Interviewer: The target is the bacterial hydrogenase maturation factor HypA: MHELALIESLVESVEAGVGGQRVAAVRLEVGRLTAVDPGALQFCFELCVAGTCLEGARLEIREVPGRALCRHCGAEVDVEATSALCPCGAAELQVISGEELRLKEVEVA

The starting minibinder is: SGFNMSLAELIEMLKELMREMIEEFGPNIDKKLFALMQRLLAMMKANEDPSDDELEFYLALIEKMRRKFKKLVKEKRAKEAQ

The two are predicted to dock like this:
């Protein structure tokens, strides 16, 4: 569900920003903690760009790993979910990366 | 459990759309859109136990594909009327 809506919004924003210029590539950062599936994003992109100035453009996705800072012991730890425990046993983790959904670059042809 | 369509119903919905597209366009079918429909059909058939979120996602994709099909038909008929 949210992958299609995300791509629809992305395509609309890019179209508005390029003023009809042909687009060669769109570059996204997607955090692993978002639970967004890159394969689903690619499928939705192909579907949505047909008949637009983005037709034929590449969608390039950079996955950002989940990282958190423990407020108890100060360690920076890898996390696979926003509800994780530090190896020290504490629950006071502040997520510092992995929640990104960000348009980084649009390359015009 | 708010979602009320089964996977089988969604598969039949997509198949019906694909049949309509073949009937309307024949050899002039939009090959990229039809290939995406075939890929979605394969994904749905491979998913033995879809969640309600997955079923909602499939429906949203089918509805988007139907809108694109209707746009292509409208453009074709406008072009033939000129």
């Amino acid at each position: 569900m949210h992958e299609l809506a995300l791509i629809e919004s992305l395509v609309e924003s890019v179209e508005a920003g390029v003023g009809g210029q042909r687009v060669a590539a769109v570059r996204l950062e997607v955090g692993r903690l978002t639970a967004v599936d890159p394969g689903a994003l690619q499928f939705c992109f192909e579907l949505c760009v047909a008949g637009t100035c983005l037709e034929g453009a590449r969608l390039e996705i950079r996955e950002v790993p989940g990282r958190a800072l423990c407020r108890h012991c100060g360690a920076e730890v890898d996390v696979e979910a926003t509800s994780a425990l530090c190896p020290c046993g504490a629950a006071e983790l502040q997520v510092i990366s992995g929640e990104e959904l960000r348009l980084k670059e649009v390359e015009v042809a | 459990s708010g979602f009320n369509m089964s996977l089988a119903e969604l598969i039949e919905m997509l198949k019906e759309l694909m049949r309509e597209m073949i009937e309307e366009f024949g050899p002039n079918i939009d090959k990229k859109l039809f290939a995406l429909m075939q890929r979605l059909l394969a994904m749905m058939k491979a998913n033995e136990d879809p969640s309600d979120d997955e079923l909602e996602f499939y429906l949203a994709l089918i509805e988007k594909m139907r809108r694109k099909f209707k746009k292509l038909v409208k453009e074709k008929r406008a072009k033939e009327a000129q």

Designer: Every structure and binding outcome here is computed, and none has been measured in an experiment.

Interviewer: Tighter or looser binding after P27K in the binder?

Designer: Neither, really, in the prediction. Position 27 lies in a binder loop, and neither proline nor lysine makes steady contact with the target from there. The starting sequence remains the working design.

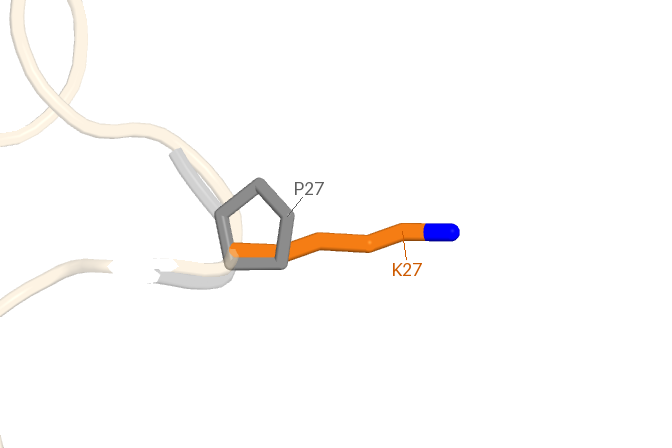
P27K, with no target residue near enough to draw; close-ups show the old side chain in gray, the new one in orange and target residues in blue. In every panel, a dashed line is a polar contact in that particular model; only those that persist from model to model count as bonds in the text.

Interviewer: Does I22P tend to improve or spoil binding?

Designer: It is predicted to spoil it badly, leaving no reliable bound arrangement. I22 has no lasting contact with the target, but it sits in the binder's first helix. Proline cannot donate the backbone hydrogen bond a helix needs, so the damage is probably to the fold. We drop it.

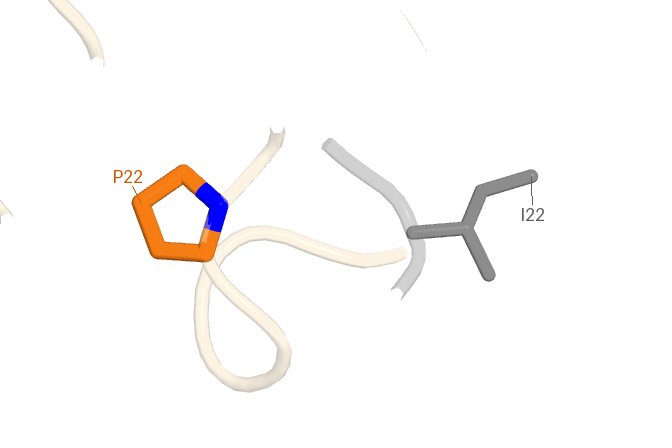
I22P, overlaid on the earlier design's pose, with no target residue close by.

Interviewer: Is binding worse or better with N28D?

Designer: Better, as modelled, and this mutant becomes the working design. The swap adds a negative charge to a binder loop. Neither asparagine nor aspartate steadily touches the target there, so the contacts don't explain the gain.

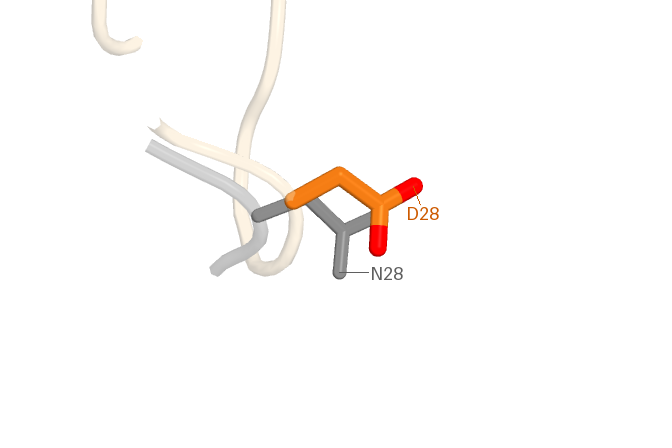
N28D, with no target residue within drawing range.

Interviewer: Tell me if L33A/F57W compromises binding.

Designer: Yes, severely, by prediction: the mutant finds no convincing placement and is discarded. L33, in the binder's second helix, only grazes target L47, while F57, in the third, rests against target A40 and C44. Tryptophan may be too large for that spot, or alanine may leave a cavity in the binder. With both changed, I can't separate them.

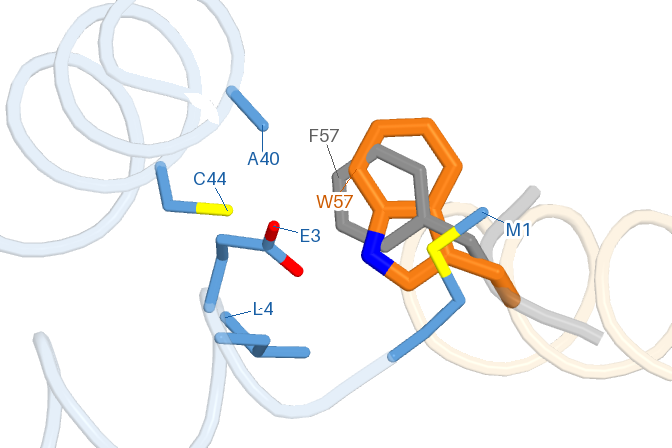
F57W beside target M1, E3, L4, A40 and C44.

Interviewer: Would replacing the working design with K32R/K64P improve our hit?

Designer: No, the prediction is a major setback, with no trustworthy complex. Binder K32 forms a salt bridge with target E55, which arginine could in principle keep. Binder K64 lies along target E8 and L47 and pairs with the charge of E8. Proline removes that charge and interrupts the third helix, making it the likelier culprit, though neither swap is isolated. We keep both lysines.

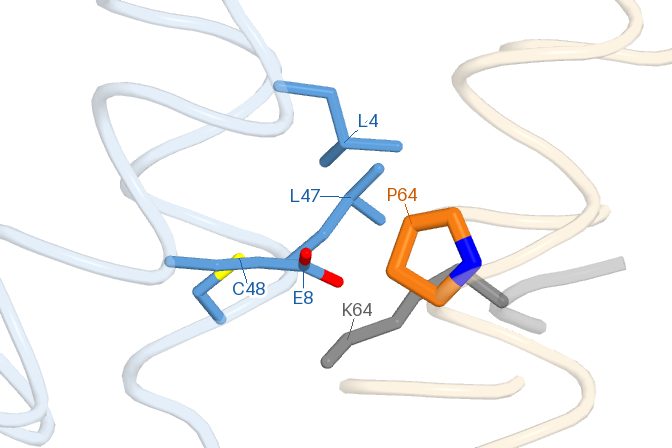
K64P near target L4, E8, L47 and C48.

Interviewer: Does F57Y bind less or more avidly than the working design?

Designer: Less avidly, the prediction says, so phenylalanine stays. Tyrosine keeps the contact with target C44 but trades A40 for M1. Farther along the helix, binder K68 loses its hydrogen bond to the backbone of target L47. I infer that the added hydroxyl suits this mostly nonpolar spot poorly and shifts how the helix sits.

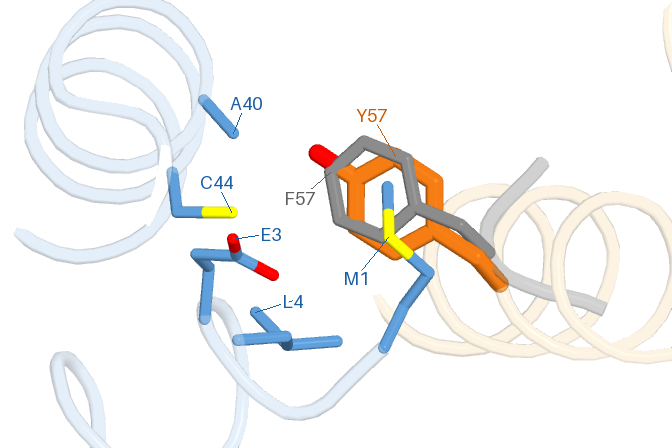
F57Y among target M1, E3, L4, A40 and C44.

Interviewer: Tighter or looser after L61V?

Designer: About the same, as computed. From the binder's third helix, leucine presses against target L4 and F43. The shorter valine only brushes those residues and L47. Close contact here seems dispensable, but with no gain the working design keeps leucine.

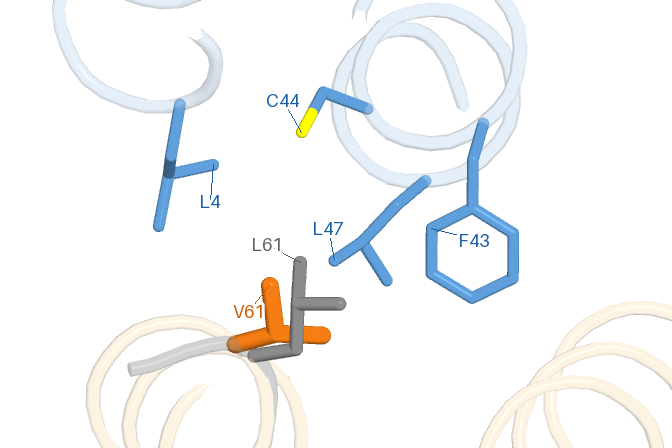
L61V facing target L4, F43, C44 and L47.

Interviewer: Does E54Q/K68M tend to help or harm binding?

Designer: It is predicted to help, and both swaps enter the working design. Both are in the binder's third helix. Position 54 loses a negative charge and has no steady target contact before or after. K68 hydrogen-bonds to the backbone of target L47, C48 and A50, whereas methionine gives up those bonds and lies against L47. A nonpolar contact may serve better than a lysine that must shed water to bind, but either swap could account for the gain.

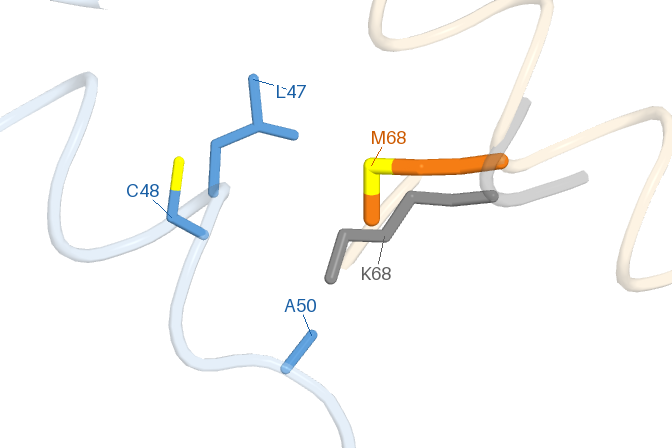
K68M next to target L47, C48 and A50.

Interviewer: Is binding worse or better with L36H/F57I?

Designer: Far worse in the model, which cannot settle on a bound position. L36, in the binder's second helix, nestles against target F43, E46 and L47, and F57 covers target M1, A40 and C44. Histidine brings a polar ring to one largely greasy contact, and isoleucine takes the flat ring away from the other. Either could be responsible, and neither is kept.

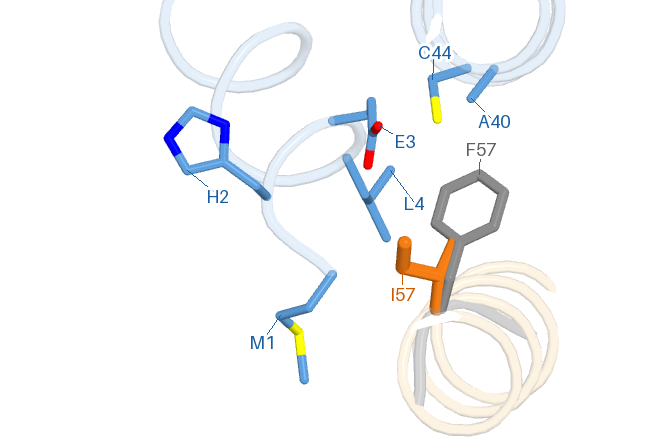
F57I, overlaid on the earlier design's pose, with target M1, H2, E3, L4, A40 and C44.

Interviewer: Tell me whether L36M compromises binding.

Designer: No, predicted binding is intact, at about the same level. Methionine meets target F43, E46 and L47 just as leucine does. It is nonpolar, flexible and similar in size, which probably lets it fill the same space. Leucine stays in the working design.

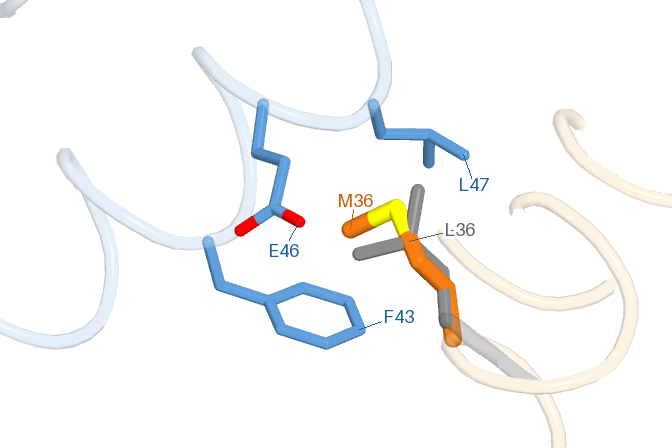
L36M against target F43, E46 and L47.

Interviewer: Would moving to L36V/A60V improve our hit?

Designer: No, it is a large predicted setback, with no dependable docking, so we pass it over. Valine at binder position 36 may be too short to reach target F43, E46 and L47. A60, in the binder's third helix, touches target M1, and valine could crowd it. Valine also favors helices less than either residue it replaces. The pair doesn't tell us which effect matters.

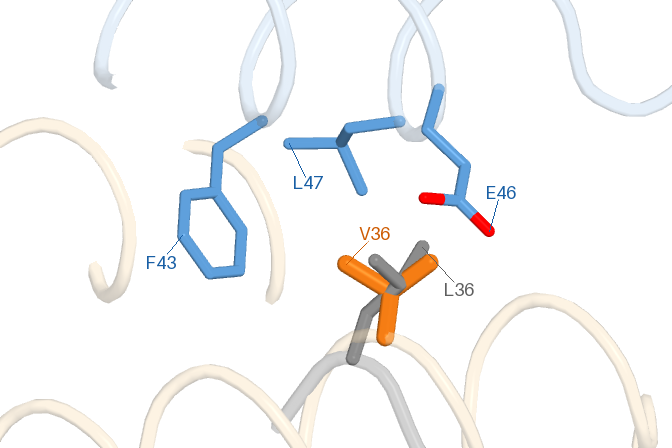
L36V with target F43, E46 and L47.

Interviewer: On the current working design, does L61V bind less or more avidly?

Designer: More avidly this time, by prediction, and it is carried forward. Leucine contacts target L4 and F43, while valine holds only F43. Meanwhile binder F57 gains contact with target E3, and binder K64 with target C48. The smaller side chain may let the third helix settle differently. The same swap made little difference before E54Q/K68M, so its benefit appears to depend on the surrounding sequence.

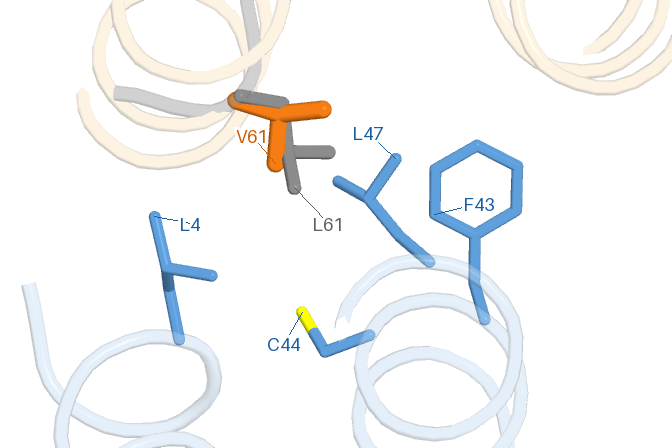
L61V with target L4, F43, C44 and L47.

Interviewer: Tighter or looser after P27K/R39E?

Designer: Much looser, as modelled, so we leave it behind. R39, in the binder's second helix, leans on target F43 and forms a salt bridge with target E46. Glutamate keeps the F43 contact but loses the bridge and puts like charges near each other. Extra contact between binder K64 and target E8 doesn't compensate. Position 27 still has no steady partner, and P27K alone was neutral earlier, so the charge reversal is the probable cause.

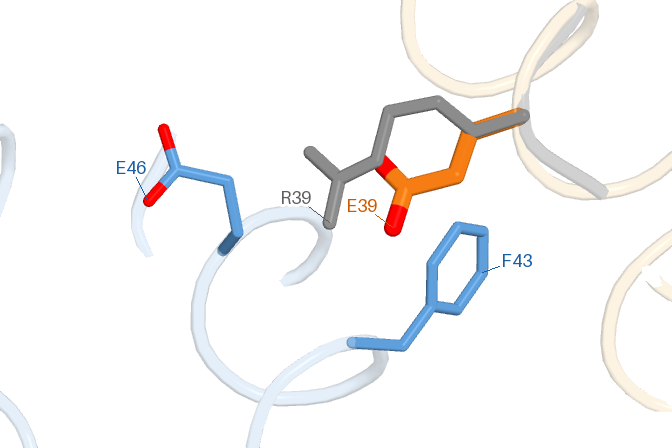
R39E beside target F43 and E46.

Interviewer: Does F69L/K79R tend to improve or spoil binding?

Designer: It seems to do neither in the prediction. Both positions are in the binder's third helix, without steady target contact before or after, and each swap preserves the general chemistry. Binder K64 loses its contact with target C48, at no evident cost. The working design is unchanged.

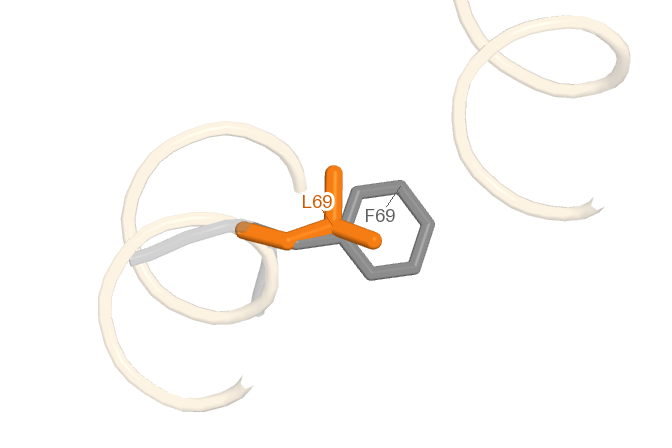
F69L, with no target residue near enough to show.

Interviewer: Is binding worse or better with K32N/L36F?

Designer: The prediction is much worse, and we keep neither swap. Uncharged asparagine gives up the salt bridge from binder position 32 to target E55. Phenylalanine at 36 still reaches target F43, E46 and L47, but binder L40 loses touch with F43. The ring may be wedging the second helix away, although I can't separate that from the lost bridge.

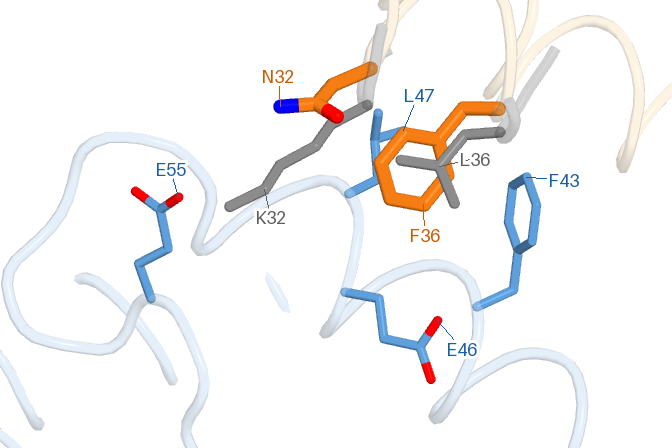
L36F and K32N with target F43, E46, L47 and E55.

Interviewer: Tell me if E63Q compromises binding.

Designer: No, computed binding holds about level. Although position 63 neighbors K64 in the binder's third helix, neither glutamate nor glutamine engages the target steadily. Its charge seems to matter little, and the working design retains glutamate.

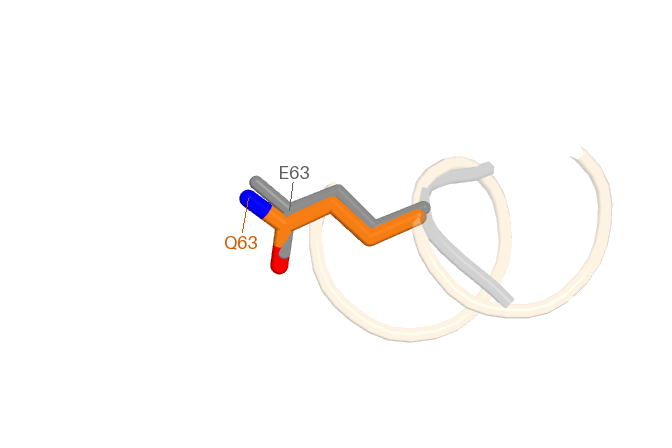
E63Q, with no target residue close enough to appear.

Interviewer: Would exchanging the working design for L36Y improve our hit?

Designer: No, it is predicted to be a big step back, so leucine remains. Tyrosine keeps the contacts with target F43, E46 and L47 and even adds a hydrogen bond to the backbone of E46, so the contacts alone don't explain the loss. Since methionine is tolerated here, I suspect a bulky, rigid ring fits poorly. That would also agree with the mutant containing L36F.

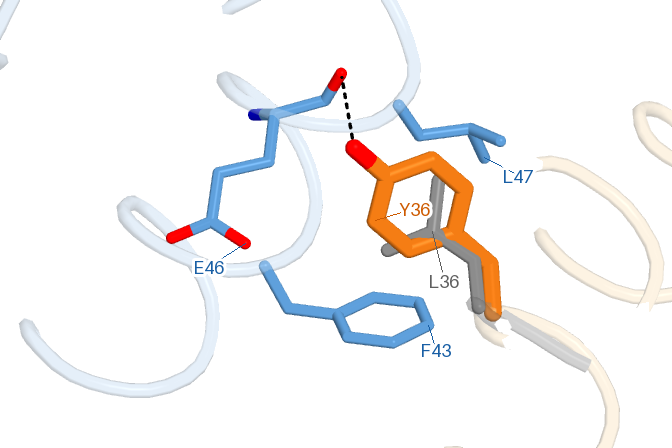
L36Y alongside target F43, E46 and L47.

Interviewer: Does F57I/V61A bind less or more avidly than the working design?

Designer: Far less avidly, by prediction, with no credible binding arrangement, and it is dropped. Binder F57 lies against target E3, A40 and C44, and binder V61, a turn along the helix, against target F43. Shrinking both probably strips too much nonpolar surface from that face, though I can't divide the blame.

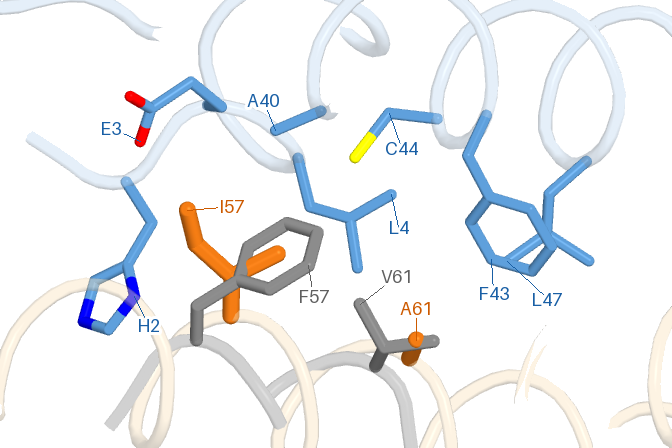
F57I and V61A with target H2, E3, L4, A40, F43, C44 and L47.

Interviewer: Which design comes out best overall?

Designer: The one carrying N28D/E54Q/L61V/K68M. Its modelled interface is confident, and it is predicted to bind far better than the start. Its sequence is: SGFNMSLAELIEMLKELMREMIEEFGPDIDKKLFALMQRLLAMMKANEDPSDDQLEFYLAVIEKMRRMFKKLVKEKRAKEAQ

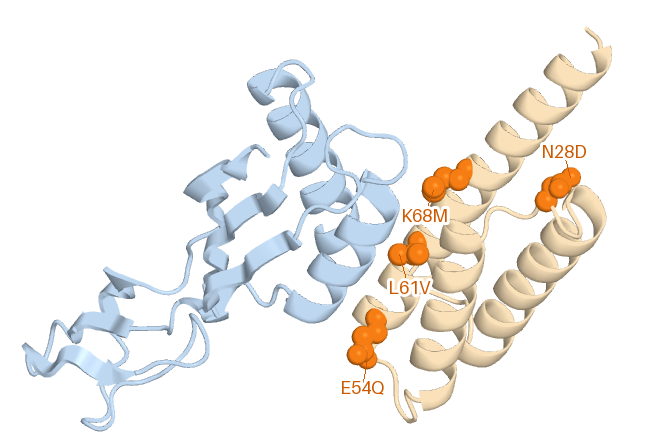
The whole final complex, with the target in pale blue, the binder in pale orange and side chains that differ from the start as orange spheres.

Interviewer: What does this target want from a binder?

Designer: The predictions favor a nonpolar face, built from the binder's second and third helices, over target F43 and L47. Binder L36, L40, M43, V61 and M65 gather around F43, while L36, M65 and M68 cover L47. Position 36 does best with leucine or methionine. Position 57 favors phenylalanine against target A40 and C44, and valine has the edge at 61 once E54Q/K68M is present.

Around that patch, the favored designs offer positive side chains to the target's glutamates: binder K32 to E55, R39 to E46 and K64 to E8. The evidence is clearest for R39. An aspartate at binder position 28 also helps in the models, for reasons the contacts don't reveal.

The predictions argue against proline within the helices, a negative charge at 39, and tyrosine at 36 or 57. Other rings or valine at 36, and tryptophan or isoleucine at 57, are suspect too, though they appear only alongside other swaps. An added hydrogen bond does not ensure better predicted binding, and a swap that is neutral in one design may help in another.